Mutational analysis of a nanobody designed against a Pseudomonas LysR-family helix-turn-helix regulatory protein

Target sequence: MGAEAALLRESLLSELDLNLLLTFAVLYRECSVSKAARCLRLGQPAVSNALARLRLYFNDPLFKRGYRRMNPTAKATRIAEAIFPALQGVQEALRCAGSTCAPQR

Starting nanobody sequence: QVQLQESGGGLVQPGGSLRLSCAASGDFSSIDVVGWYRQAPGHQRELVAVKPANGAIVYTESVKGRFTISRDNARKMVYLQMNSLKPEDTAVYYCNAYNVSVSGGLFSYNRYWGQGTQVTVSS

Co-folded model of the target and the binder:
Amino acid sequence: MGAEAALLRESLLSELDLNLLLTFAVLYRECSVSKAARCLRLGQPAVSNALARLRLYFNDPLFKRGYRRMNPTAKATRIAEAIFPALQGVQEALRCAGSTCAPQR
Amino acid sequence: QVQLQESGGGLVQPGGSLRLSCAASGDFSSIDVVGWYRQAPGHQRELVAVKPANGAIVYTESVKGRFTISRDNARKMVYLQMNSLKPEDTAVYYCNAYNVSVSGGLFSYNRYWGQGTQVTVSS
């Protein structure tokens, strides 16, 4: 295991509510606050607030208003390329720990 | 489920052009993002181009202005037009597509890869 893979940077991880990355994933797919709110079972103001927090963290608009829907920026697409495999990995680890992995005690 | 098959690779002289094609079968309409990656011998697979359904297309810096990704939903095709080819562009090129779904509290990220097509740029 490489040195970077073995280390967690607590300051980096603590600066962002990691649940916002799930909201980012849904926003990226739907390109619409209202559709993302429906998918997440949240009010539209909650999704808008989450987007504002993501914009501050990444220092990028992430999504710009287009003709019929919001359009991801280049930075949003780069974030998606990195984050989506990571989110799937976390979900798989939690699924494994809670079901088919060796039991504890 | 989506299956991807690349074609259009080959041997080309420096400065030449090639157009790579990627034929999709299955539920292509569910695909949110399409892309091309490449892998040279002894190197890790690297991003070449990524095209979301809407928004800015991403290109790796070394191909900007020379390569163009496009998507044809009616024909279920993804293309990579490669102009002004250089020896450093020699690699196996992979078509890539994925969707993201969050439904019933489940995150799903389904990424599909083609088998690759060889592009060789040499005199």

The site on this LysR-family protein was largely helical. With each chain numbered sequentially rather than by antibody convention, the binder's CDR3 set Tyr98, Val100, Phe107 and Tyr109 around target Phe84, and Val102 against target Leu22 and Val26. Binder Tyr37, Tyr98 and Arg111 made polar contacts with target Glu81, CDR1 Asp32 paired with target Arg29, and CDR2 rested against target Ala74 and Thr77.

All structures and outcomes were computed, not measured, with each effect obtained by comparing predicted interfaces. Each variant was built on the best design so far, the incumbent, and only improvements were carried forward.

Introduced into the incumbent, F107S severely impaired predicted binding. The phenylalanine had nestled among target Leu22, Phe84, Leu87 and Gln88, and with serine the binder could not be placed reliably. This largely hydrophobic patch probably needed a large nonpolar partner.

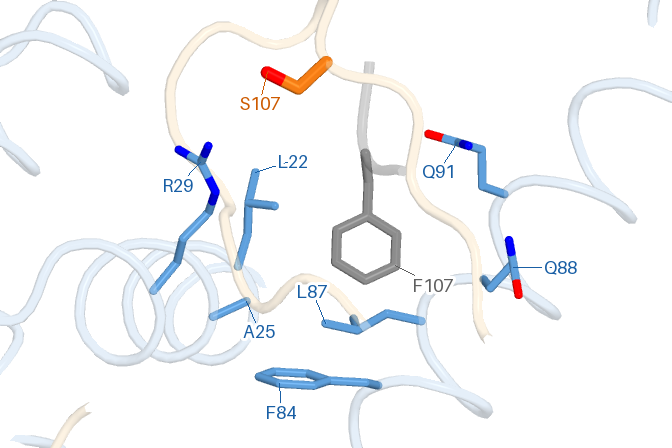
F107S beside target Leu22, Phe84 and Leu87, with the old side chain gray, the new one orange and target residues blue. Here and below, any dashes link polar atoms that lie close in one sampled model; the description keeps to bonds found in a majority of the models.

The L106F variant was predicted to bind about as well as the incumbent. Leucine had only grazed target Gln91, whereas phenylalanine lay against it. Covering this polar side chain apparently added little.

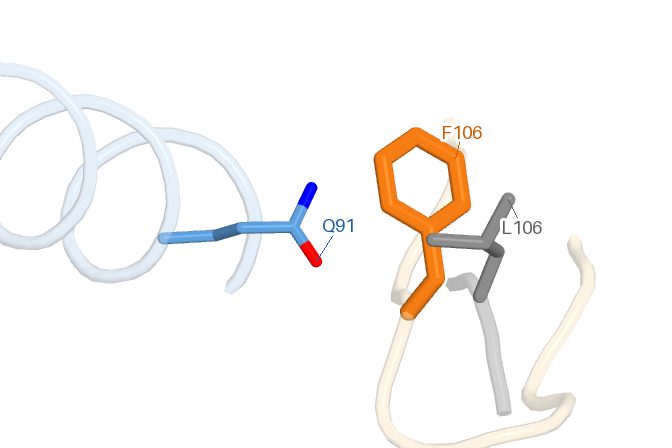
L106F beside target Gln91.

With Y98E/G105P, the binder was expected to engage the target far less readily. Binder Tyr98 had hydrogen-bonded to target Glu81 and touched Phe84, while binder Gly105 had no consistent partner. No dependable complex emerged. Repulsion between glutamates or a proline-stiffened loop could have been responsible.

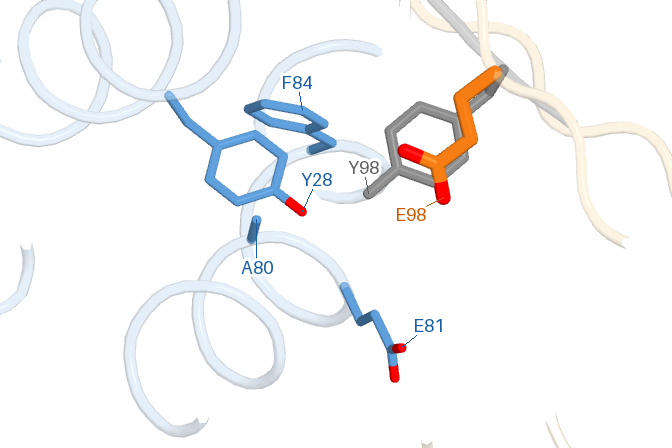
Y98E beside target Glu81 and Phe84.

The predicted affinity of V58S/Y98L came out roughly even with the incumbent's. Binder Ser58 exchanged valine's packing against target Ala74 and Thr77 for hydrogen bonds to Asn71 and the Pro72 backbone. Binder Leu98 lost the bond to target Glu81 but kept Phe84 and reached Tyr28. Gains and losses may have cancelled.

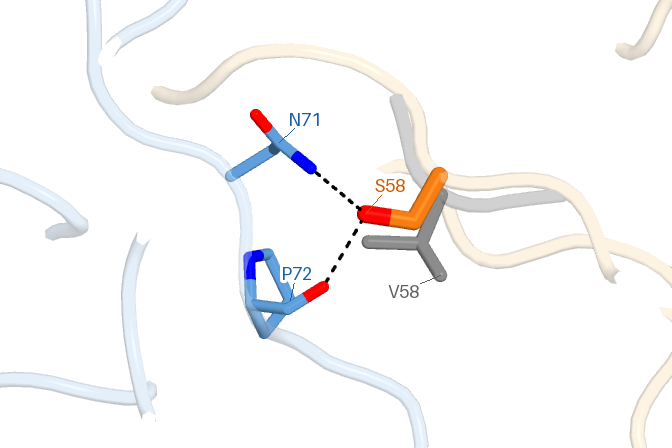
V58S beside target Asn71 and Pro72.

Swapped into the incumbent, I57A improved modelled binding and was retained. Neither side chain made steady contact with the target. Elsewhere, binder Pro52 gained contact with target Cys31, and binder Lys51 approached the similarly charged target Arg69. CDR2 may have settled differently, although these contacts did not clearly explain the gain.

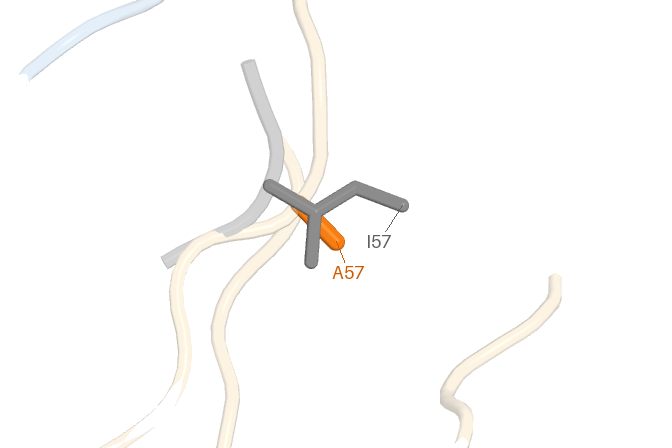
I57A, with no target residue near enough to be drawn.

The Y98L/G105I variant was a much weaker predicted binder than the new incumbent. Binder Leu98 still met target Phe84, and binder Ile105 only brushed target Leu22 and Gln91, but the salt bridge from binder Arg111 to target Glu81 disappeared. The earlier tolerance of Y98L, in another combination, cast suspicion on the loss of glycine without proving it.

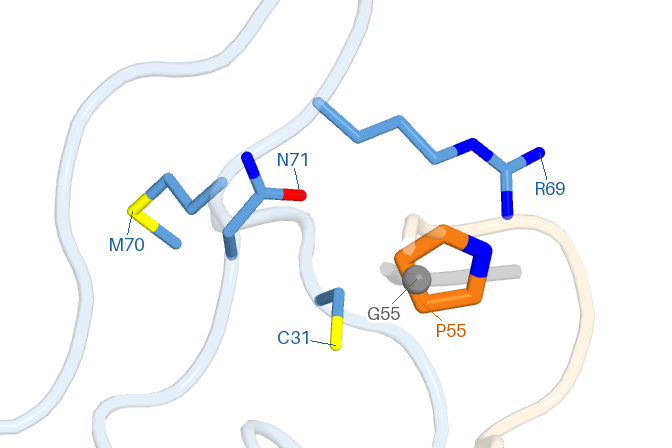
G55P beside target Cys31, Arg69 and Met70.

That comparison followed one with G55P/R111W, made on the same incumbent, which was expected to bind far less readily. Binder Gly55 had skirted target Cys31, Arg69 and Met70, and binder Arg111 had paired with target Glu81. No reliable arrangement was found, and the effects of constraining CDR2 and removing the positive charge could not be separated.

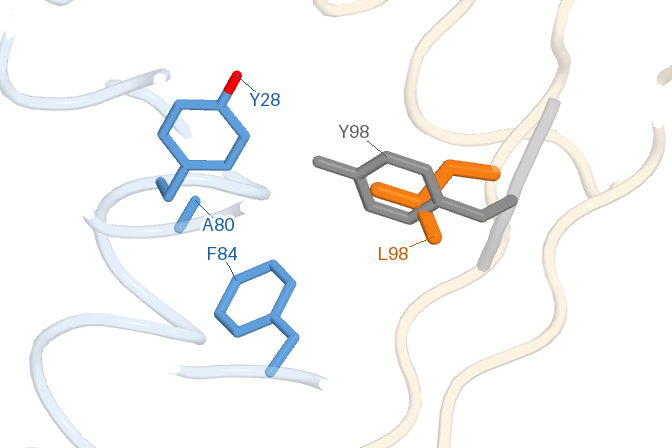
Y98L beside target Tyr28, Ala80 and Phe84.

The computed affinity of R111Y fell behind the incumbent's. Arginine's salt bridge to target Glu81 was lost, and tyrosine found no lasting contact in its place. This single mutation suggested that a positive charge opposite the glutamate was valuable.

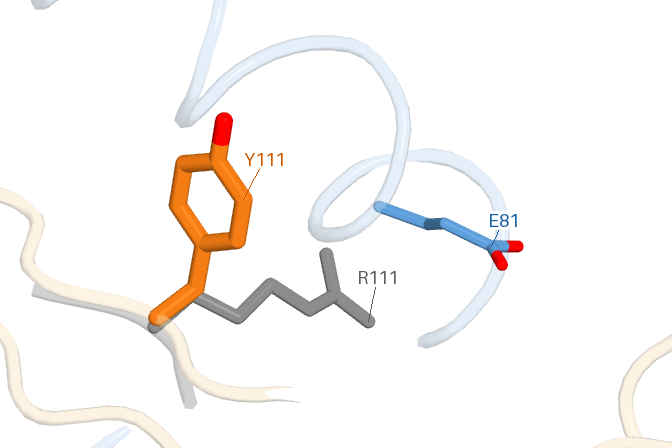
R111Y beside target Glu81.

Placed in the incumbent, Y109R weakened predicted binding. Arginine preserved the contacts with target Phe84 and Pro85 and the backbone hydrogen bond to Gln88, but no longer lay against that glutamine. A flexible, charged chain seemed to cover this helix less well than a flat ring.

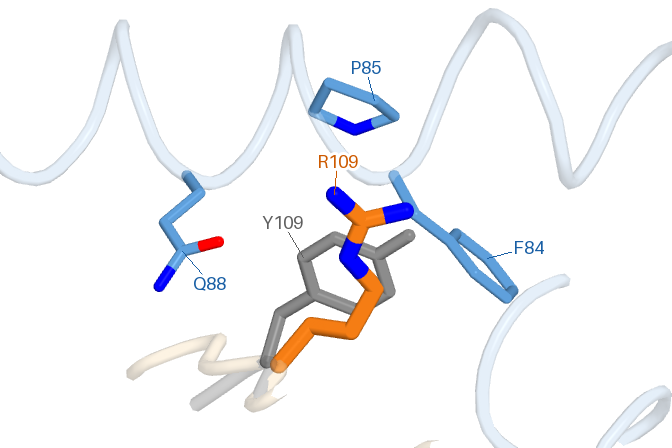
Y109R beside target Phe84, Pro85 and Gln88.

The Y109S variant was also modelled as a weaker binder. Serine kept only the backbone hydrogen bond to target Gln88, giving up tyrosine's packing against Phe84, Pro85 and Gln88. Both substitutions thus pointed to a contribution from the ring itself.

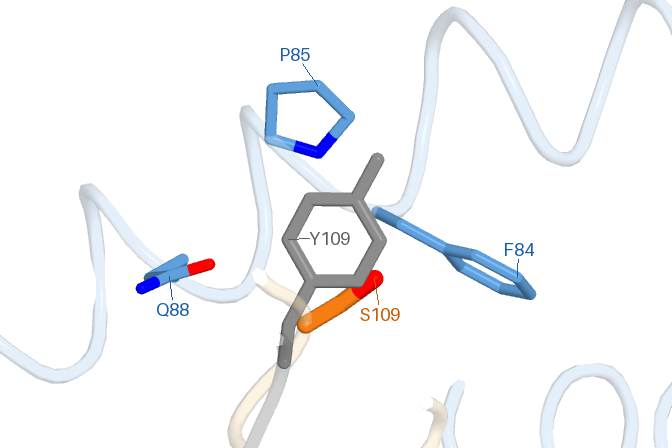
Y109S beside target Phe84, Pro85 and Gln88.

Carrying G55R, the binder was predicted to bind far less readily. Glycine had made only glancing contact with target Cys31, Arg69 and Met70, yet its replacement left no trustworthy complex. The position may have lacked room for a side chain or required a backbone shape that glycine adopts easily.

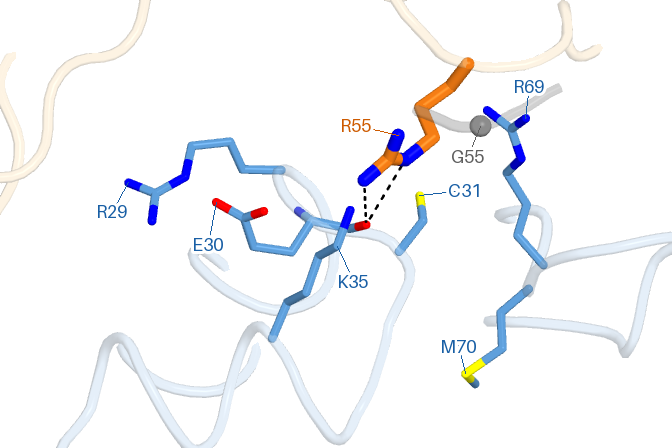
G55R beside target Cys31, Arg69 and Met70.

In predicted affinity, D32Y/G105D trailed the incumbent by a wide margin. Binder Tyr32 abandoned aspartate's contact with target Arg29 to lie against Tyr28 and bond to its backbone. Binder Asp105 scarcely reached target Arg41 and Gln91, and binder Tyr37 and Pro52 lost packing against target Glu81 and Tyr28, respectively. Either mutation could have unsettled the interface.

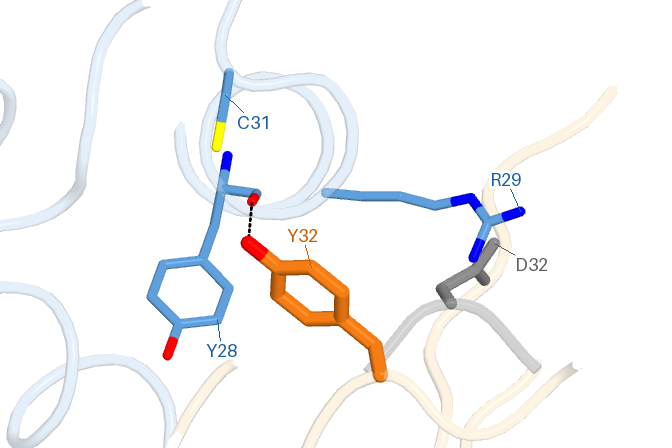
D32Y beside target Tyr28, Arg29 and Cys31.

Introducing V102I left computed binding essentially unchanged. Isoleucine met target Leu22 and Val26 just as valine had, so this hydrophobic spot appeared to accept an extra carbon without rewarding it.

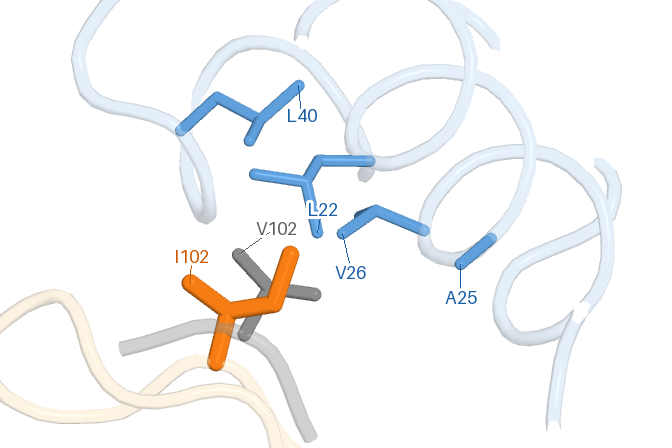
V102I beside target Leu22 and Val26.

The G55Y/V100I variant was a far weaker binder in the prediction. Binder Val100 had touched target Phe84 and bonded through its backbone to target Arg29, but the variant could not be positioned with confidence. Losing binder Gly55 was a plausible cause, given G55R, although V100I was never tested alone.

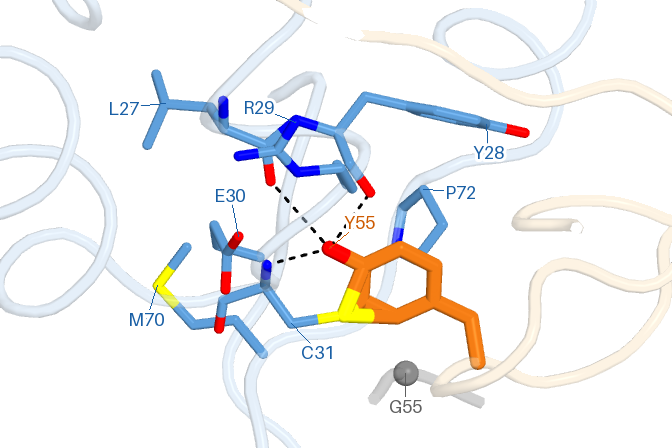
G55Y beside target Tyr28, Cys31 and Met70.

With A56G/L106R, the binder was expected to bind more readily, and this variant became the incumbent. Binder Gly56 replaced alanine's packing against target Asn71 with a backbone hydrogen bond, and binder Val58 gained contact with target Thr73. Binder Arg106, like leucine, only grazed target Gln91. The contacts hinted at a better-seated CDR2, but neither mutation could be credited alone.

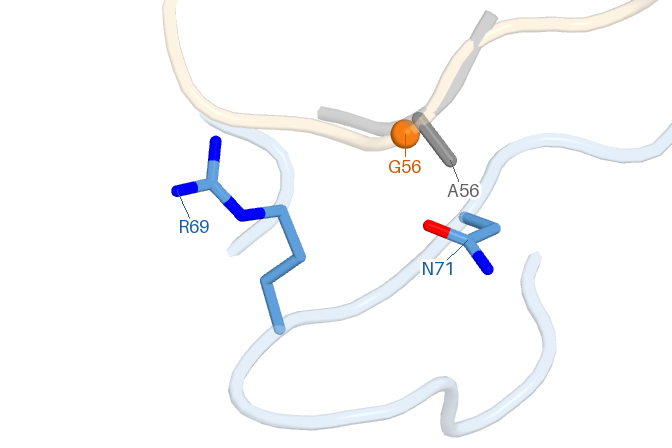
A56G beside target Arg69 and Asn71.

The modelled affinity of P52Y/A53P came out far behind this incumbent's. Binder Tyr52 kept proline's contacts with target Tyr28, Cys31 and Pro72 and added hydrogen bonds to Tyr28 and Thr77, while binder position 53 remained peripheral. However, binder Gly56 lost its bond to target Asn71, and binder Val50 left target Thr77, suggesting a costly rearrangement of CDR2.

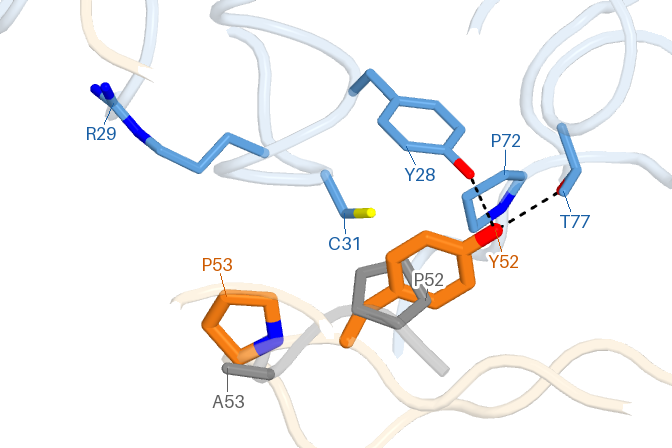
P52Y/A53P beside target Tyr28, Cys31, Pro72 and Thr77.

Swapped into the incumbent, Y98N/F107L impaired predicted binding. Binder Asn98 lost tyrosine's contact with target Phe84. Binder Leu107 still touched target Phe84 and Leu87 but no longer reached Leu22 or Gln88. Both smaller side chains probably left the hydrophobic surface less well covered.

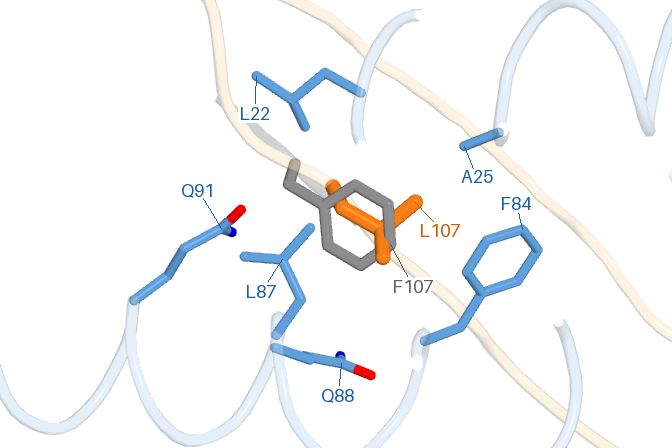
F107L beside target Leu22, Phe84, Leu87 and Gln88.

The P52K/G56V variant was predicted to be a much weaker binder than the incumbent. Binder Lys52 stayed against target Tyr28 and Cys31 and bonded to the Tyr28 backbone, but lost Pro72. Binder Val56 lacked glycine's hydrogen bond to target Asn71. Larger residues again seemed to disturb the seating of CDR2, though their separate effects were unresolved.

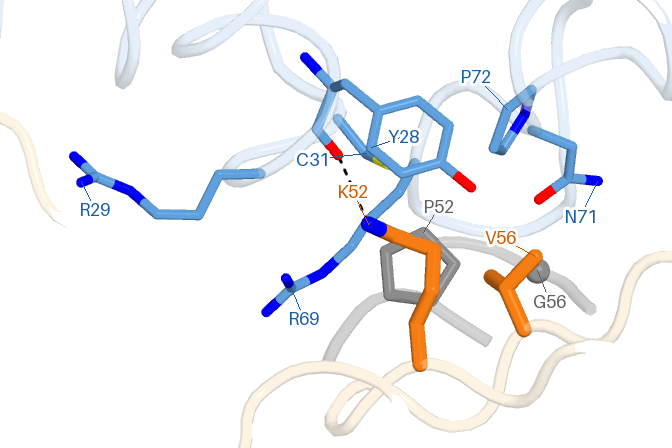
P52K/G56V beside target Tyr28, Cys31, Asn71 and Pro72.

The best design carried A56G/I57A/L106R and was predicted to bind far better than the starting nanobody. Its sequence was: QVQLQESGGGLVQPGGSLRLSCAASGDFSSIDVVGWYRQAPGHQRELVAVKPANGGAVYTESVKGRFTISRDNARKMVYLQMNSLKPEDTAVYYCNAYNVSVSGGRFSYNRYWGQGTQVTVSS

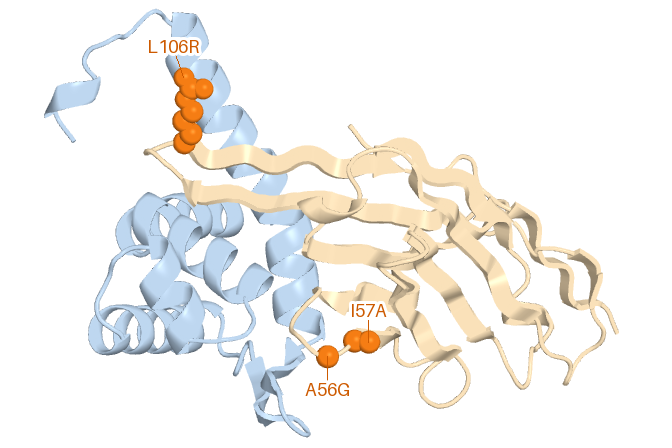
The final complex, with the target pale blue, the binder pale orange and side chains differing from the start as orange spheres.

Overall, the predictions favored a binder that covered the target surface around Leu22, Phe84 and Leu87 with aromatic rings at positions 107 and 109. These were supported by binder Val100, valine or isoleucine at 102, and tyrosine at 98, where leucine was tolerated in one pairing. Target Glu81 was best served by binder Arg111, alongside a hydrogen bond from binder Tyr37, while binder Asp32 stayed against target Arg29. Along target Cys31 and Asn71 to Thr77, the favored CDR2 was compact, with Pro52, Gly55, Gly56 and Ala57 between Val50 and Val58. Binder position 106 accepted varied side chains. The predictions argued against replacing the rings at 107 and 109, removing the charge at 111 or substituting Gly55. Replacing binder Pro52 or Gly105 also appeared unfavorable, although that evidence came only from paired mutations.